# Shaping a minibinder for an ATP-cone domain

The site on this ATP-cone domain-containing protein from Bacillota mixes lysine, arginine, acidic and small polar side chains with scattered hydrophobic ones. A binder has to cover that surface while making up for the water it strips from the polar groups.

Target sequence: MNDLTKILFDYFKDNDIDPNKVANIIEDAKINVLDEMFGEEGEWVLKKLGSVESFDKEKIFHSIAQTSDSSGAKMNASDVNIIVEDVLKKMKSIKRNVYPTTEIRGYVEEALKEEGYGKVLEAYKNI

Starting 65-residue helical binder: MLEEMKEFAKNGFEYAEEYSDVEYDELQELLKEYREKVQSGKATEEEKRVYKAMIKLTFILLDFE

Structure prediction before any mutation:
Amino acid sequence: MNDLTKILFDYFKDNDIDPNKVANIIEDAKINVLDEMFGEEGEWVLKKLGSVESFDKEKIFHSIAQTSDSSGAKMNASDVNIIVEDVLKKMKSIKRNVYPTTEIRGYVEEALKEEGYGKVLEAYKNI
Amino acid sequence: MLEEMKEFAKNGFEYAEEYSDVEYDELQELLKEYREKVQSGKATEEEKRVYKAMIKLTFILLDFE
Repeated sequence: MNDLTKILFDYFKDNDIDPNKVANIIEDAKINVLDEMFGEEGEWVLKKLGSVESFDKEKIFHSIAQTSDSSGAKMNASDVNIIVEDVLKKMKSIKRNVYPTTEIRGYVEEALKEEGYGKVLEAYKNI
Repeated sequence: MLEEMKEFAKNGFEYAEEYSDVEYDELQELLKEYREKVQSGKATEEEKRVYKAMIKLTFILLDFE
């Protein structure tokens, strides 16, 4: 058992943590540690395999635009930009700069719903 | 890349992680070409399926790479 594993095990045991909650607690700690390590130099995306890359809003723009083509309710560039700006506002509303990809997807889904793009929302969720 | 995407669309996305060599920028250039066909109504049914496959692969790359 490596040193970190022992520290975590002792912490969870000493605090009577439900084993079924351990994964979420560690995930939150991972995100917050990475947020501290990357500091205040912009926004960062935590990928599912653990790498961290700089946030690029153009990737969000293209994913929405491409998805809208298959939805039956195509969005023009101006419409997509409104969603991207809503996502940026949601990201700025929280007190960290490292975002799991699933969190960013959640913001896109919220924005599509709020702006009334139900068909695009369904297509986006079903990717 | 195009031939791989056609095969991918035909066989589904079961092994999407095996295509981790695909570069995001190259995929986006191919998507531009197909998007024009889809938006203009000129895309065949196969081309529409390939377009959807490329979108799905893009999301996998965004999640994992």

All structures and outcomes here are computed predictions, with no experimental test behind them. Each mutant is compared with the parent sequence, meaning the best design up to that point.

## The binder's C-terminal end

K56->L/D63->Q ranks far worse. In the starting binder, D63 forms salt bridges with target K48 and R105, while K56 only grazes target I127. The mutant cannot be placed reliably on the target, so there are no new contacts to show which change is responsible.

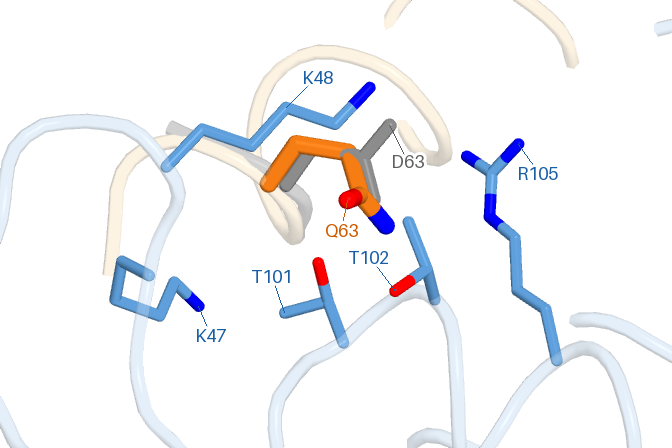
D63->Q laid onto the parent's pose near target K48, T101 and R105, with the old side chain gray, the new one orange and target residues blue. Here and below, any dashes link polar atoms that lie close in one sampled model; the text follows the consensus of the predictions, so the two can differ.

L61->Y/L62->A is predicted to diminish binding sharply. Binder L62 originally rests against target K59, and L61 brushes target K47. No dependable pose emerges afterwards. Alanine may be too short to supply leucine's packing, though the added tyrosine could also interfere.

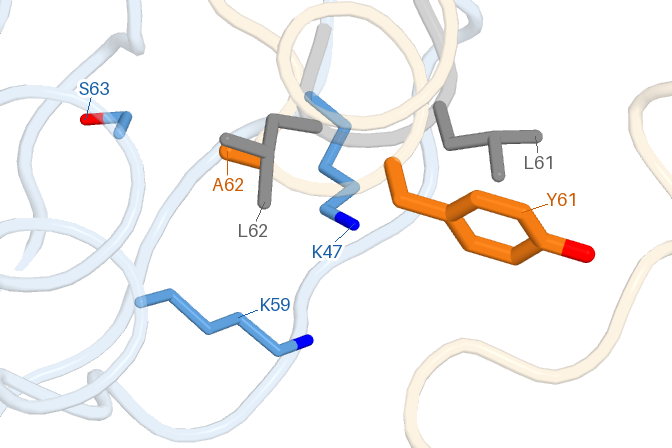
L61->Y and L62->A beside target K47, K59 and S63.

F64->L ranks better and becomes the parent sequence. The phenylalanine lay against target K48 and L49; the pose now shifts, and leucine packs against target I60 and R105, with a backbone hydrogen bond to R105. Binder L31 and I55 gain packing as Y24 and Q28 lose contacts. The smaller, branched side chain probably lets the tail settle into a better position.

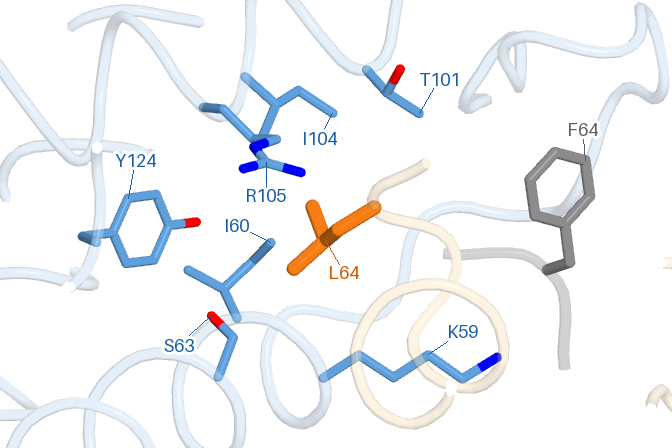
F64->L, with the old binder laid onto the new pose, near target I60, I104 and R105.

F59->Y/E65->S ranks far worse. Binder F59 sits among target S63, R105, Y124 and I127. Tyrosine adds hydrogen bonds to target T67 and the S63 backbone, but the pose moves, and serine loses binder E65's salt bridge to target R105. The new bonds may not repay the cost of accommodating a hydroxyl, or the lost charge may matter more.

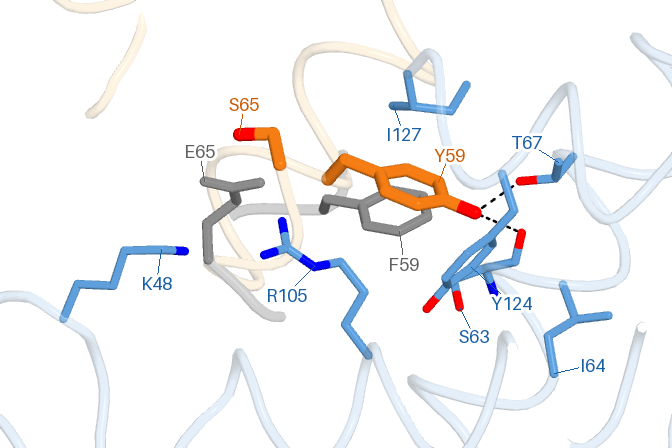
F59->Y and E65->S with target K48, S63, T67 and R105.

## Around target D69 and S70

R35->N/K56->M is predicted to diminish binding. Binder R35 lies along target D69, which the shorter asparagine hardly reaches, and binder Q39 loses its hydrogen bond to that residue's backbone. Position 56 remains marginal at the interface, so lost reach at 35 seems the likelier cause.

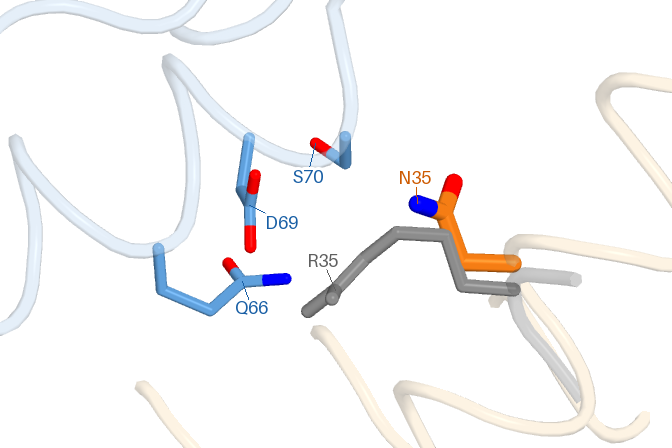
R35->N facing target Q66, D69 and S70.

With Q39->S/K56->V, the design ranks far worse. Binder Q39 had hydrogen-bonded to the backbone of target D69 and S70, and the mutant has no trustworthy pose. Serine and valine are both poorer helix formers than the residues they replace, which might contribute.

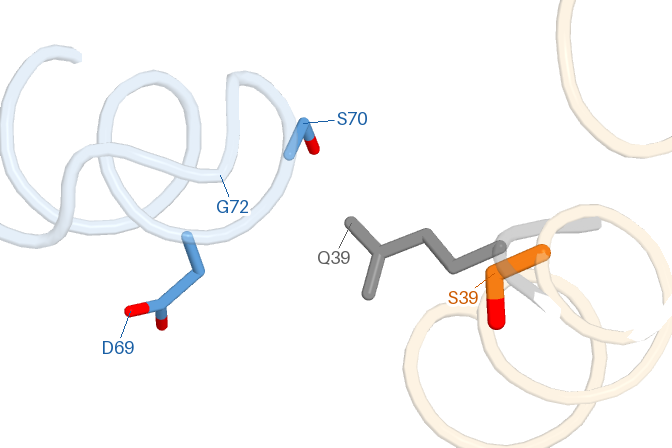
Q39->S laid onto the parent's pose near target D69, S70 and G72.

## The two ends of the interface

Y51->H/E65->D is predicted to boost binding, and both changes are kept. Histidine at this stage only skims target S70, to which tyrosine hydrogen-bonded. At the tail, aspartate trades glutamate's salt bridge to target R105 for one to K48, and makes a backbone hydrogen bond to target T101. Binder R35 also gains packing against target S70. The shorter acid may fit this basic patch better, but its effect is not isolated.

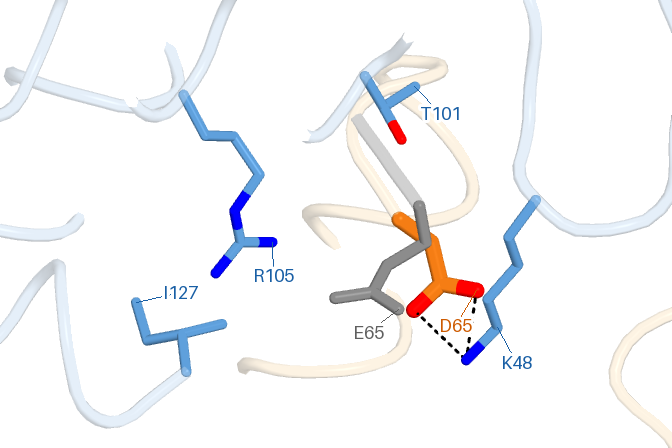
E65->D among target K48, T101 and R105.

Y24->T/L62->D ranks far worse. Binder Y24 has little contact in the parent sequence, whereas L62 covers target K59, H62 and S63. The mutant finds no reliable pose. Despite the nearby lysine, aspartate is probably a poor substitute for leucine's nonpolar surface.

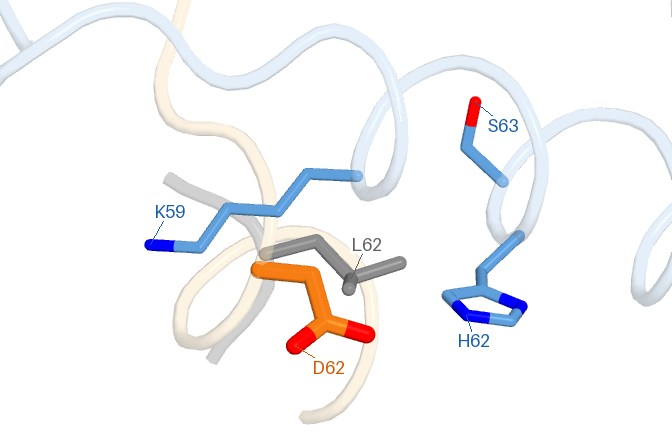
L62->D laid onto the parent's pose against target K59, H62 and S63.

## The middle, around target Q66

Q39->L/I55->M ranks better and is carried forward. Leucine gives up glutamine's hydrogen bonds and rests on target G72. Where isoleucine packed only against target I127, methionine also reaches Q66 and S70. Binder R35 gains hydrogen bonds to target Q66 and a salt bridge to D69. Together, the changes appear to seat the helices more snugly.

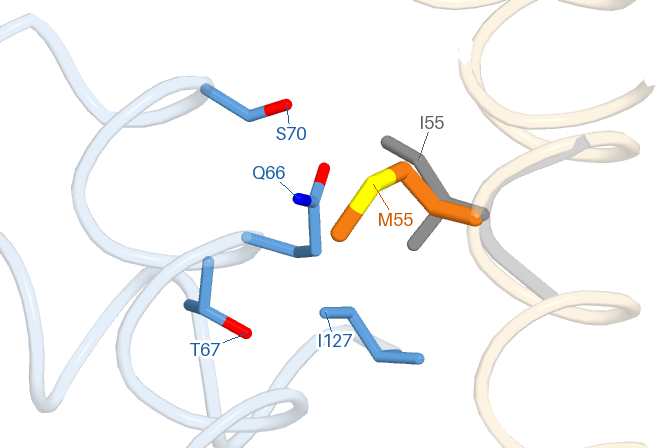
I55->M among target Q66, S70 and I127.

L57->V/T58->L ranks about the same, so the parent sequence stays. Binder position 57 has no lasting target contact in either form. L58 packs against target Q66, which threonine scarcely met, but binder M55 loses its packing on target S70. The gain and loss may cancel.

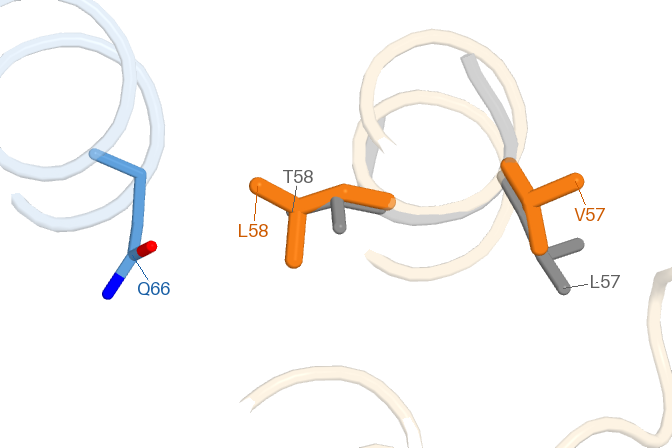
T58->L and L57->V shown with target Q66.

For T58->H/D65->Y, predicted binding is greatly diminished. Histidine leans on target Q66, while binder R35 loses its salt bridge and some hydrogen bonds. Tyrosine at 65 cannot replace the charge pairing with target K48 and makes only glancing contacts. Either disruption could explain the drop.

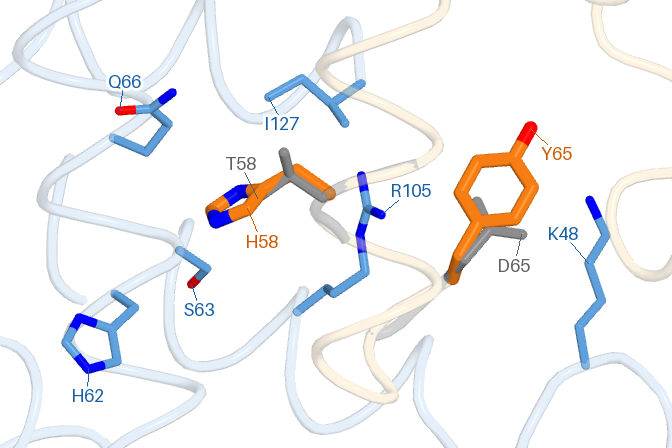
D65->Y and T58->H with target K48, Q66 and R105.

## The tail and the charged contacts

D63->G alone leaves the ranking essentially unchanged and is not adopted. By now, binder D63 forms salt bridges with target K47 and K59 but also sits close to the acidic target E53. Glycine removes attraction and repulsion together, plausibly an even trade. Binder D65 also loses its salt bridge, and L64 its packing on target I104.

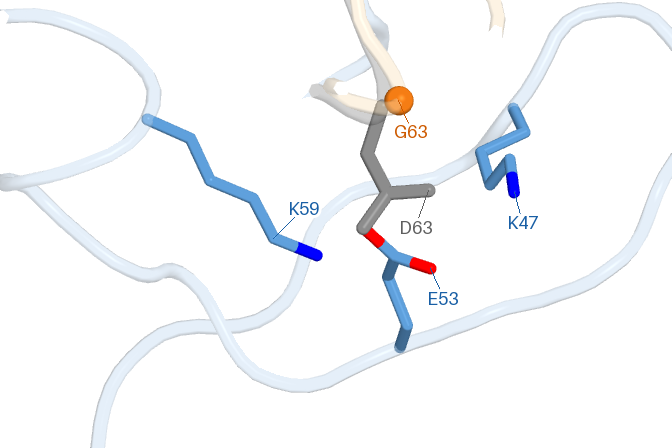
D63->G near target K47, E53 and K59.

R35->K/L62->M ranks far worse. Lysine retains the salt bridge to target D69 but lacks arginine's hydrogen bonds to Q66 and S70. Methionine packs against target K59 but gives up H62 and S63. Both changes preserve the general chemistry, suggesting that shape matters at one or both positions.

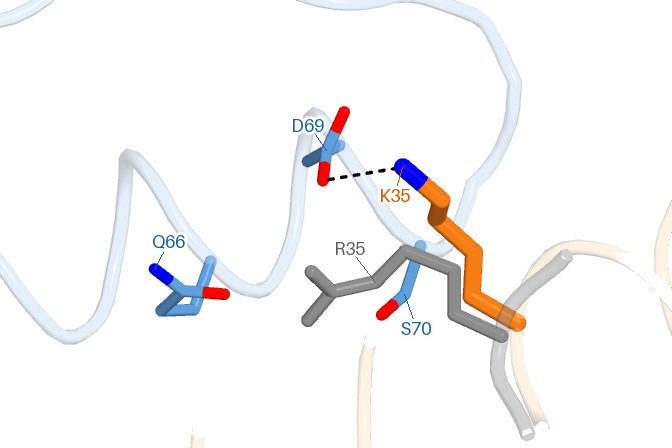
R35->K beside target Q66, D69 and S70.

L57->V/D63->G is predicted to boost binding, giving a new parent sequence. V57 still makes no stable target contact, and G63 again sheds aspartate's mixed electrostatics. Unlike with glycine alone, binder D65 keeps its salt bridge to target K48. Valine thus seems to help indirectly in this background, though the contacts do not show how.

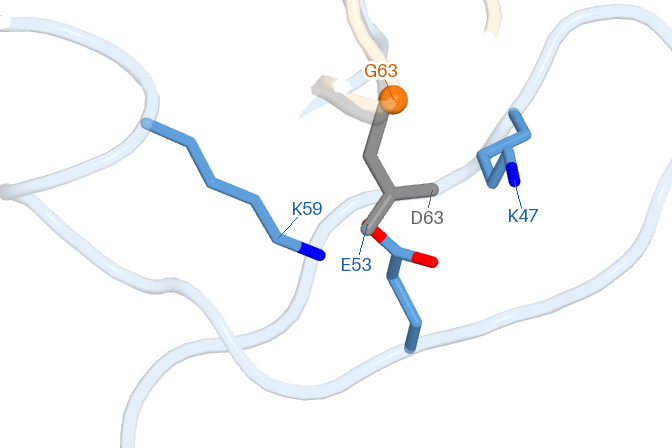
D63->G in the double mutant, with target K47, E53 and K59.

## Helix 2 and the hydrophobic contacts

F8->Y/Q28->E ranks worse. Binder position 8 stays off the interface, E28 turns a faint contact with target Q66 into a hydrogen bond, and binder Y24 gains contacts with target H62 and Q66. These gains do not account for the result.

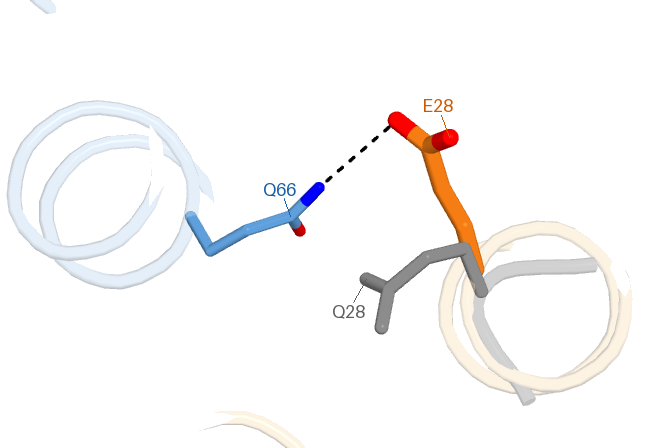
Q28->E next to target Q66.

L39->E/L64->M is predicted to diminish binding. Position 39 touches the target only lightly before and after, but glutamate brings a negative charge near target D69. Methionine keeps leucine's contacts and adds target S63, while binder D65 loses its backbone hydrogen bond to target T101. Repulsion or a disturbed tail could be responsible.

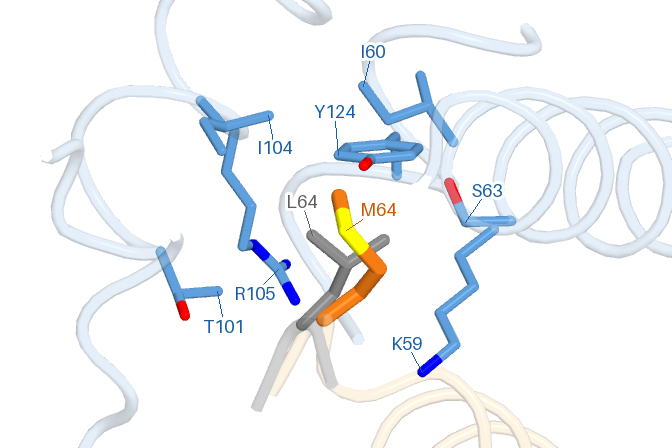
L64->M among target I60, S63, T101 and R105.

L62->W/D65->Q ranks far worse. Tryptophan merely grazes target K59, losing the packing leucine had across K59, H62 and S63, perhaps because the ring is too bulky. Glutamine hydrogen-bonds to target R105 but forfeits aspartate's links to K48 and T101.

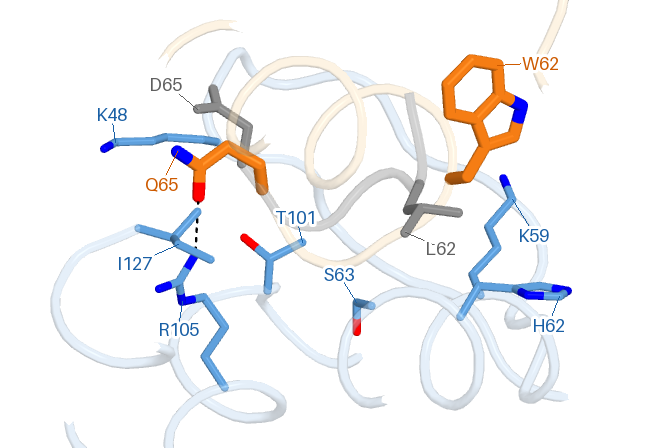
D65->Q and L62->W with target K48, K59, H62 and R105.

Q28->Y/F59->Y is predicted to diminish binding substantially. Y28 gains packing against target Q66. Y59 again hydrogen-bonds to target T67 and the S63 backbone, while binder M55 slips off target S70. Two large losses involving Y59 suggest that its hydroxyl is unwelcome, although each includes another change.

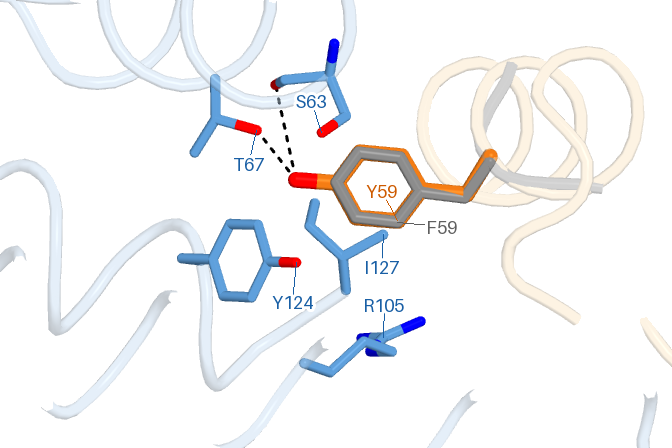
F59->Y surrounded by target S63, T67, R105, Y124 and I127.

## The whole interface

The best design ranks far better than the start and carries Q39->L/Y51->H/I55->M/L57->V/D63->G/F64->L/E65->D. Its complex is confidently predicted, and in it binder H51 hydrogen-bonds to target S70 and binder E17 rests against target L49.

Final sequence: MLEEMKEFAKNGFEYAEEYSDVEYDELQELLKEYREKVLSGKATEEEKRVHKAMMKVTFILLGLD

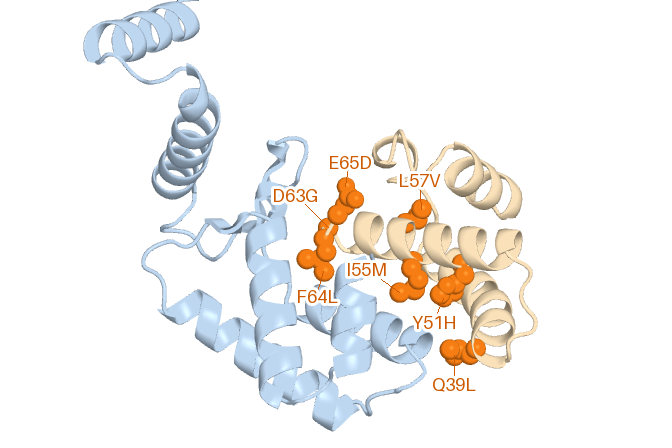
The final complex, with the target pale blue, the binder pale orange and side chains that differ from the start as orange spheres.

The predictions favor a hydrophobic strip on the binder with a charged anchor at each end. The strip uses flexible methionine at 55 across target Q66, S70 and I127, phenylalanine at 59 against target Y124 and its neighbors, leucine at 62 over target K59, H62 and S63, and leucine at 64 on target I60. The anchors are arginine at 35, whose guanidinium group can link target Q66, D69 and S70, and aspartate at 65, paired with target K48. Glycine at 63 is favored together with valine at 57.

The changes to avoid are inferred from paired mutants, so they are less certain: shortening binder R35, adding a hydroxyl to F59, replacing L62 or removing the acid at 65. Every mutant that makes binder K56 hydrophobic also ranks worse, despite its minimal contact. Extra contacts to target Q66 from positions 28 or 58 bring no predicted gain in these mutants, so the predictions favor keeping the strip and both anchors intact over adding contacts around them.